Nanobody recognition of an Impact N-terminal domain-containing protein

The target was an Impact N-terminal domain-containing protein from Rhodobacterales, or possibly one domain of it. Its binding site lay mainly on two helices and an adjoining loop and strand.

Target sequence: MRQLTGIVSDRGSKYAVSGGPAASREEVDAFLKDLKRDKKFAKATHNTWAVLLPDGTPLKGDDGEAGAGMVIVRMLERAELTGQLIVVTRWYGGKHLGGDRFRHVQTCVSEWLDSFAD

Starting nanobody (VHH) sequence: QVQLVESGGGVVQPGRSLRLSCAASGSNFRIYKMGWYRQAPGKQRELVASIDIILALINYADSVKGRFTISRDNSKNTMYLQMNSLKPEDTAVYYCYAKVLFISPDGNVDAADYWGQGTQVTVSS

Residues are numbered sequentially along each chain, without an antibody scheme. At the start, the binder's CDR1 loop hydrogen-bonded to target Glu80 and Asp114, CDR2 lay around target Met75 and Arg78, and CDR3 covered target Leu81, Gln84, Leu113 and Phe116. Nothing was measured experimentally; all structures and binding effects were computational predictions. Each binder mutant was made from, and compared with, the best design so far, called the current lead.

1. As long as Ile54Gln was included, the binder was predicted to fall far short of the current lead. In CDR2, Ile54 had rested against target Met75, Ala79 and Leu113, with a hydrogen bond from its backbone to target Arg78. The mutant could not be placed reliably on the target. A polar amide probably suited these greasy neighbours poorly, and isoleucine stayed.

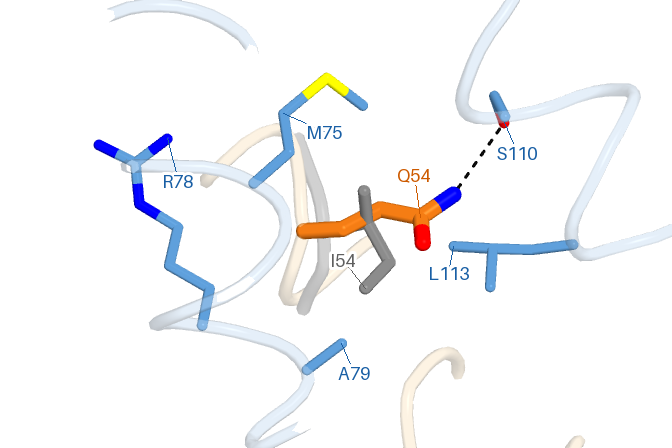
Ile54Gln, with the old side chain in gray, the new in orange, and target Met75, Arg78, Ala79, Ser110 and Leu113 in blue. In every panel, a dashed line is a polar contact in that particular model; the description keeps to bonds found in a majority of the models.

2. The Val109Trp mutant was classified by prediction as affinity-reducing. Binder Val109, in CDR3, had lain against target Gln84 and Phe116, whereas the mutant had no dependable binding geometry. The indole may have been too bulky for the space, and the edit was dropped.

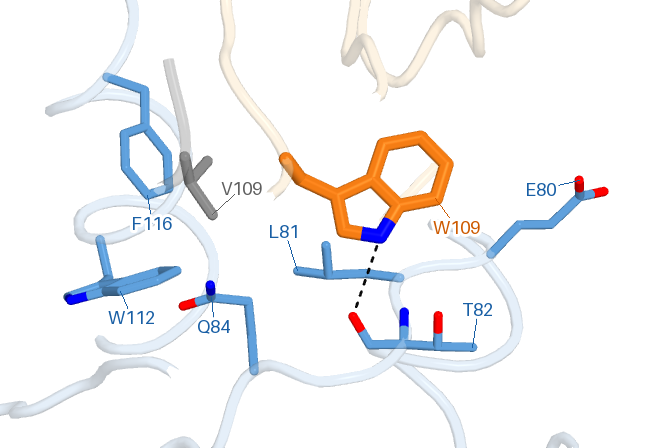
Val109Trp near target Leu81, Gln84, Trp112 and Phe116.

3. When Ile54Leu was applied to the binder, predicted binding went up sharply. Leucine preserved the contacts with target Met75 and Leu113 and the backbone hydrogen bond to Arg78, but touched target Ser110 in place of Ala79. The two side chains are equal in size and differ in where they branch, so the gain plausibly came from shape. This mutant became the current lead.

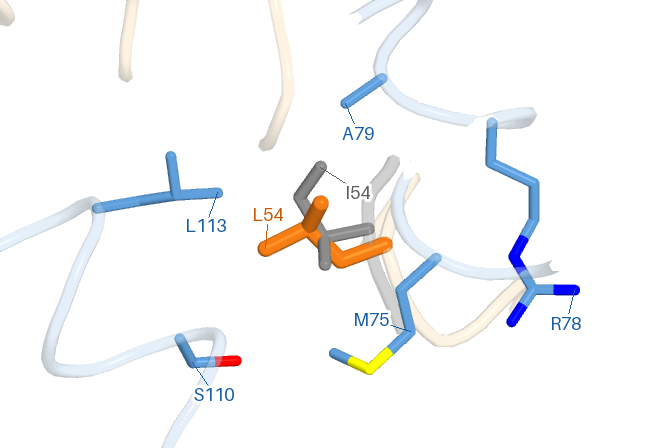
Ile54Leu among target Met75, Arg78, Ala79, Ser110 and Leu113.

4. With Tyr32Val, the binder was expected to hold the target far less avidly. In the current lead, Tyr32 of CDR1 leaned on target Leu113 and hydrogen-bonded to Asp114. Valine, short and without a hydroxyl, only grazed target Ala79. Binder Leu54 also lost target Ser110, and binder Leu101 lost target Leu113, suggesting that the tyrosine helped seat the other loops. Tyrosine was retained.

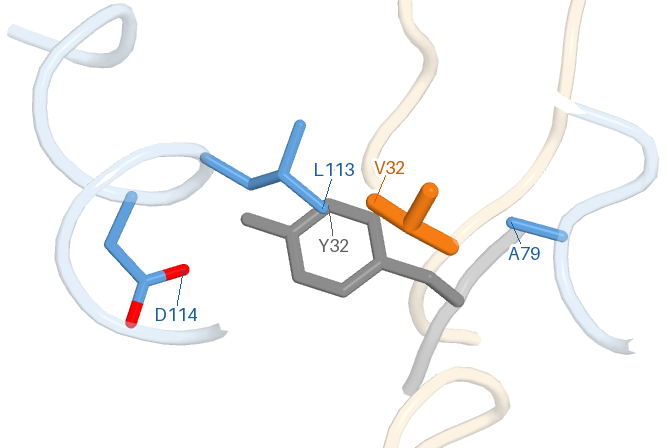
Tyr32Val beside target Ala79, Leu113 and Asp114.

5. In terms of predicted binding, the Arg30Trp mutant was severely impaired. Arg30 of CDR1 had lain along target Glu80 and hydrogen-bonded to its backbone. No trustworthy complex emerged with tryptophan, whose rigid ring perhaps could not replace a long, flexible hydrogen-bond donor. The edit was discarded.

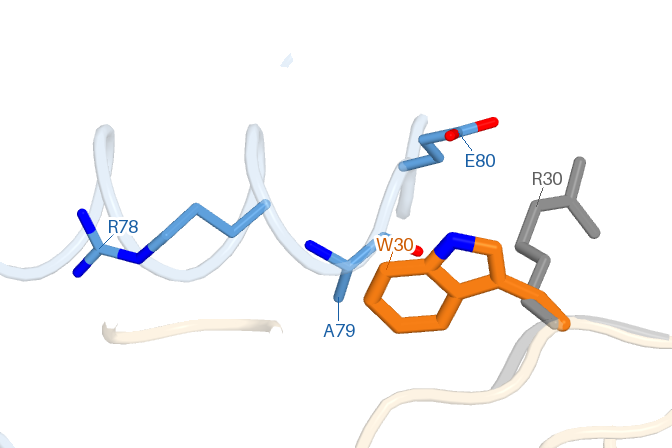
Arg30Trp, laid onto the earlier design's pose, with target Arg78, Ala79 and Glu80.

6. As long as it carried Ile53Phe, the binder was computed to underperform the current lead by a wide margin. Ile53 of CDR2 had nestled against target Arg78, which phenylalanine scarcely met. Aromatic rings can stack on arginine, but the geometry here apparently did not allow it. Isoleucine remained.

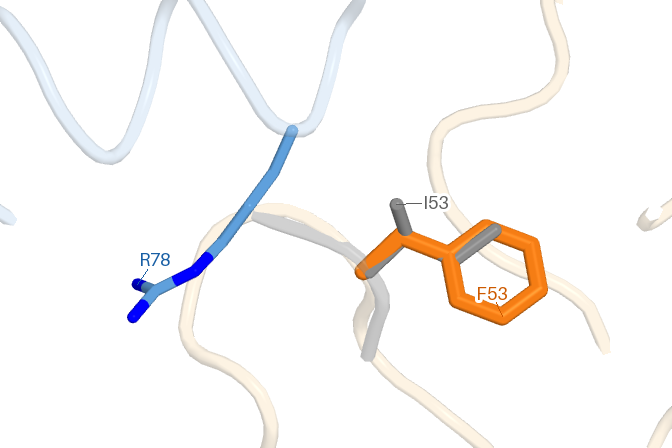
Ile53Phe next to target Arg78.

7. The Ile53Met/Leu54Val mutant was classified as strongly affinity-reducing in the prediction. Binder Met53 kept little of isoleucine's contact with target Arg78. Binder Val54 retained the backbone hydrogen bond and still met target Met75 and Leu113, but exchanged Ser110 for Ala79, while binder Leu55 picked up the Ser110 contact. Either the flexible methionine or the shorter valine could have loosened the fit. Their effects were not separated, and neither was kept.

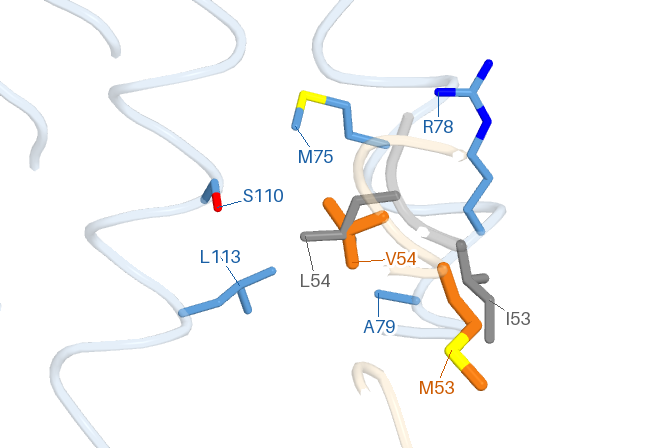
Ile53Met/Leu54Val with target Met75, Arg78, Ala79, Ser110 and Leu113.

8. When Leu55Arg/Asp110Val was applied, modelled binding went up. In CDR2, Arg55 maintained leucine's contact with target Gln106 and added a hydrogen bond to target Ser110, as suits a long donor beside polar residues. Binder position 110, in CDR3, only brushed target Phe116 before and after, although its neighbour Ala111 gained a backbone-to-backbone hydrogen bond with that residue. Neither edit was tried alone, so neither could take the credit. Both entered the current lead.

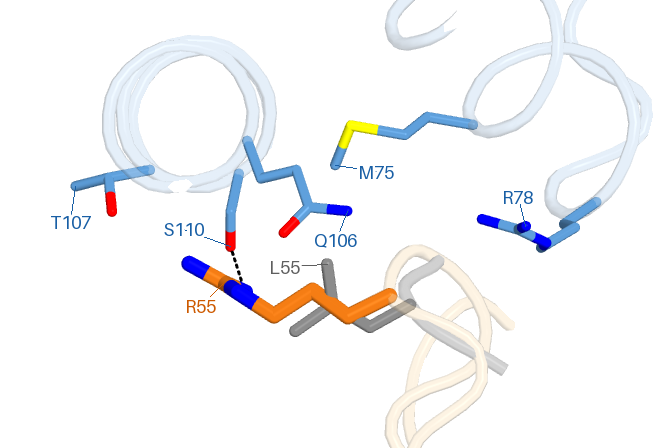
Leu55Arg with target Met75, Arg78, Gln106, Thr107 and Ser110.

9. With Ala56Pro, the binder was predicted to bind less avidly. Ala56 of CDR2 had sat against target Arg78, but proline hardly reached it, and binder Ile53 lost its hold there too. Binder Leu54 shifted from target Ser110 and Leu113 to Arg78 and Ala79, while the backbone of binder Arg55 gained a hydrogen bond to target Gln106. Proline's constrained backbone probably reshaped the loop, and alanine was kept.

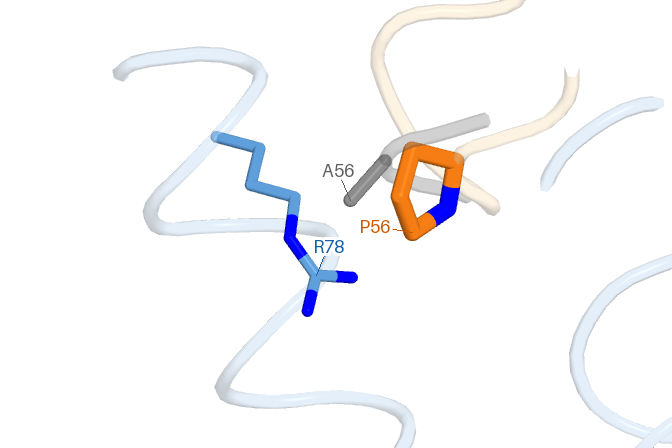
Ala56Pro beside target Arg78.

10. As for computed binding, the Val109Ile mutant was essentially unchanged. Isoleucine kept valine's contacts with target Gln84 and Phe116 and also reached Trp112, without evident benefit. The position seemed to accept a small increase in bulk, though it had not accepted tryptophan. The current lead kept valine.

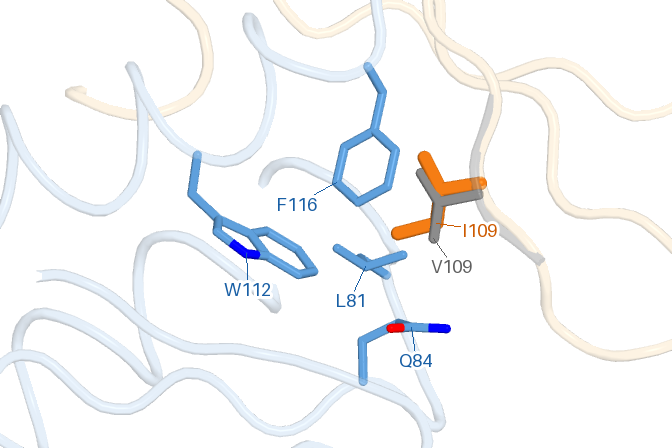
Val109Ile among target Leu81, Gln84, Trp112 and Phe116.

11. As long as Leu54Ile was included, the binder was expected to track the current lead closely. Isoleucine kept target Met75, Ser110 and the backbone hydrogen bond, while trading contact with target Leu113 for Arg78 and Ala79. Leucine's large advantage in mutant 3 thus depended on the surrounding sequence. One possible reason was that isoleucine now reached Ser110, which it had not done at the start. Leucine stayed.

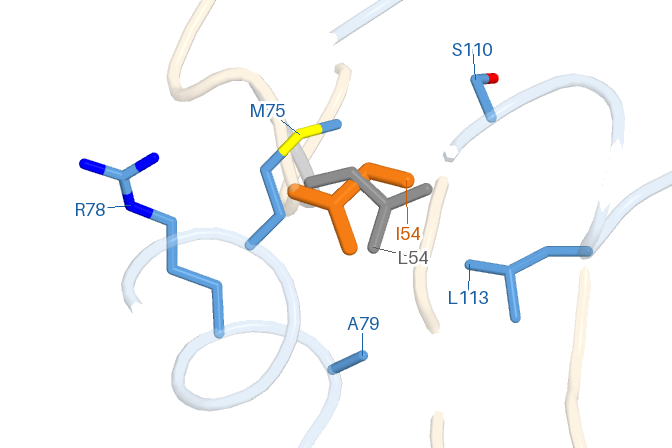
Leu54Ile with target Met75, Arg78, Ala79, Ser110 and Leu113.

12. For the Leu54Ile/Leu101Lys mutant, the predicted classification was strongly affinity-reducing. Binder Leu54 and Leu101, the latter in CDR3, had both touched target Leu113, and the mutant found no convincing placement. Because Leu54Ile alone had been neutral, the lysine was the likely cause, presumably by bringing a charge against a hydrophobic surface. The pair was dropped.

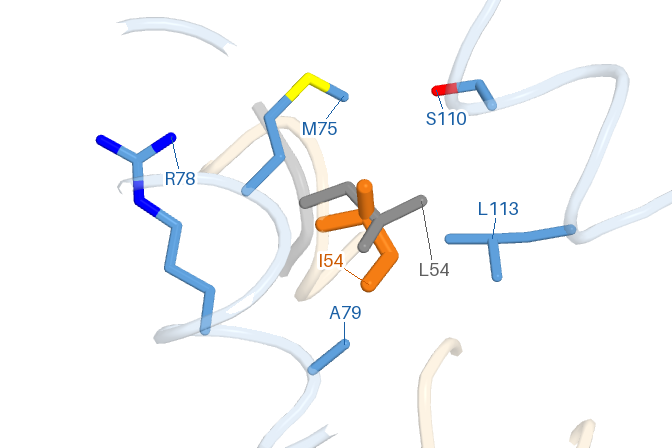
The Leu54Ile edit of this pair, with target Met75, Arg78, Ala79, Ser110 and Leu113.

13. When Tyr32Arg was applied, predicted binding went down. Arginine replaced the hydrogen bond to target Asp114 with a salt bridge but gave up tyrosine's contact with Leu113, while binder Leu54 newly touched the target's Val109. The loss was smaller than with Tyr32Val, suggesting that engaging Asp114 helped but that a charge pair could not wholly replace the ring. Tyrosine remained.

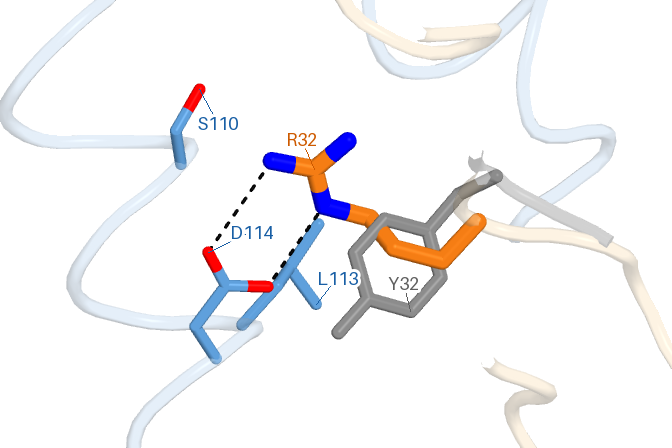
Tyr32Arg near target Ser110, Leu113 and Asp114.

14. With Asn108Trp, the binder was expected to bind the target more avidly. Asn108 of CDR3 had made no lasting contact, whereas tryptophan spread across target Met1, Arg2, Gly20, Pro21 and Phe116. Binder Leu101 also gained target Leu81, and binder Val109 gained target Trp112 and Leu113, although the backbone bond between binder Ala111 and target Phe116 was lost. The broad indole probably helped by covering unused surface. This mutant became the current lead.

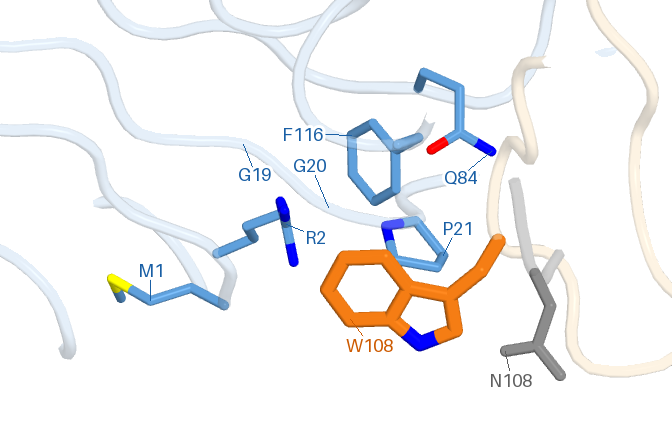
Asn108Trp with target Met1, Arg2, Gly20, Pro21 and Phe116.

15. In modelled binding, the Ile103Val mutant was about unchanged. Ile103 of CDR3 had pressed on target Leu81, while the shorter valine only skimmed Leu81 and Gln84. That close contact apparently contributed little, and the current lead was left as it was.

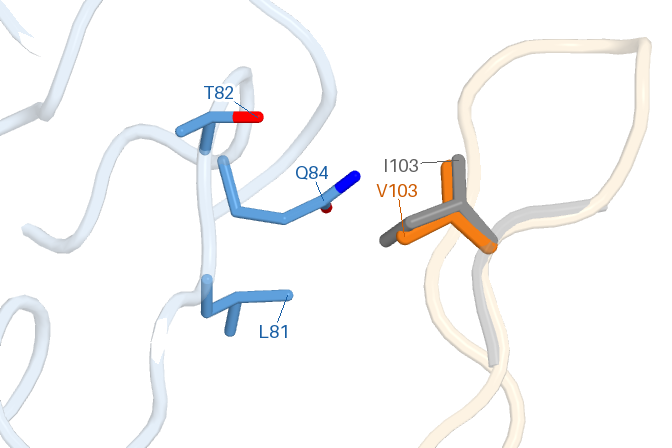
Ile103Val beside target Leu81, Thr82 and Gln84.

16. As long as Ile53Thr/Asp106Gly was included, the binder was predicted to underperform the current lead. Binder Thr53 still rested on target Arg78, and position 106 of CDR3 had only a glancing contact with target Pro21 either way. Binder Leu101 lost target Leu81, but the contacts did not clearly explain the decline or assign it to one edit. Neither was adopted.

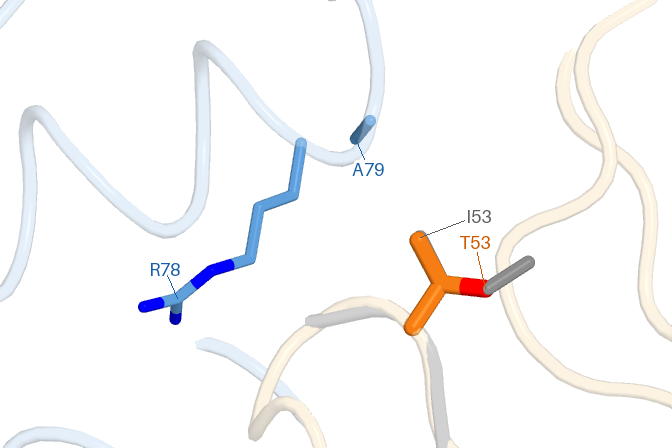
Ile53Thr with target Arg78 and Ala79.

The best design overall was mutant 14, which carried Ile54Leu/Leu55Arg/Asn108Trp/Asp110Val. It was predicted to bind far better than the starting nanobody, and its interface was modelled with confidence.

Final sequence: QVQLVESGGGVVQPGRSLRLSCAASGSNFRIYKMGWYRQAPGKQRELVASIDILRALINYADSVKGRFTISRDNSKNTMYLQMNSLKPEDTAVYYCYAKVLFISPDGWVVAADYWGQGTQVTVSS

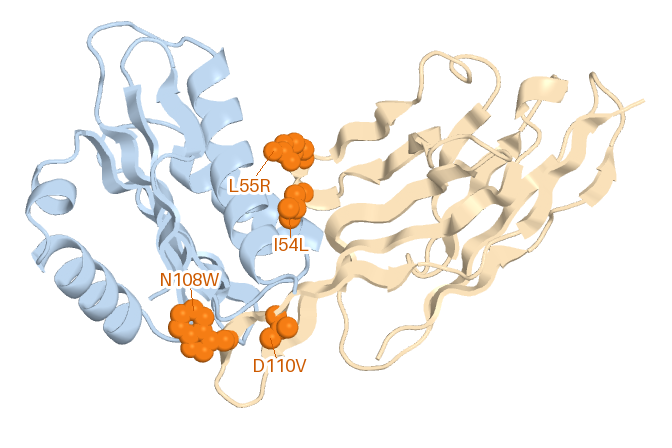
The whole final complex, with the target in pale blue, the binder in pale orange and the side chains that differ from the start as orange spheres.

Against this target, the predictions favored a hydrophobic centre bordered by hydrogen bonds. The centre called for leucine at binder position 54, facing target Met75, Ser110 and Leu113, with isoleucine equivalent in one background. In CDR3, it called for leucine at 101, valine or isoleucine at 103 and 109, and tryptophan at 108 to reach the target's N-terminus and Phe116. At the border, the favored binder residues were Arg30 for the backbone of target Glu80, Tyr32 for target Asp114, and Ile53 and Ala56 against target Arg78. Binder Arg55, bonded to target Ser110, was favored in company with binder Val110.

The predictions argued against polar or charged side chains at binder positions 54 and 101, aromatic rings at 30, 53 and 109, proline at 56, and replacement of Tyr32. A large ring was favored where it reached uncovered target surface and disfavored where it displaced a side chain already in contact.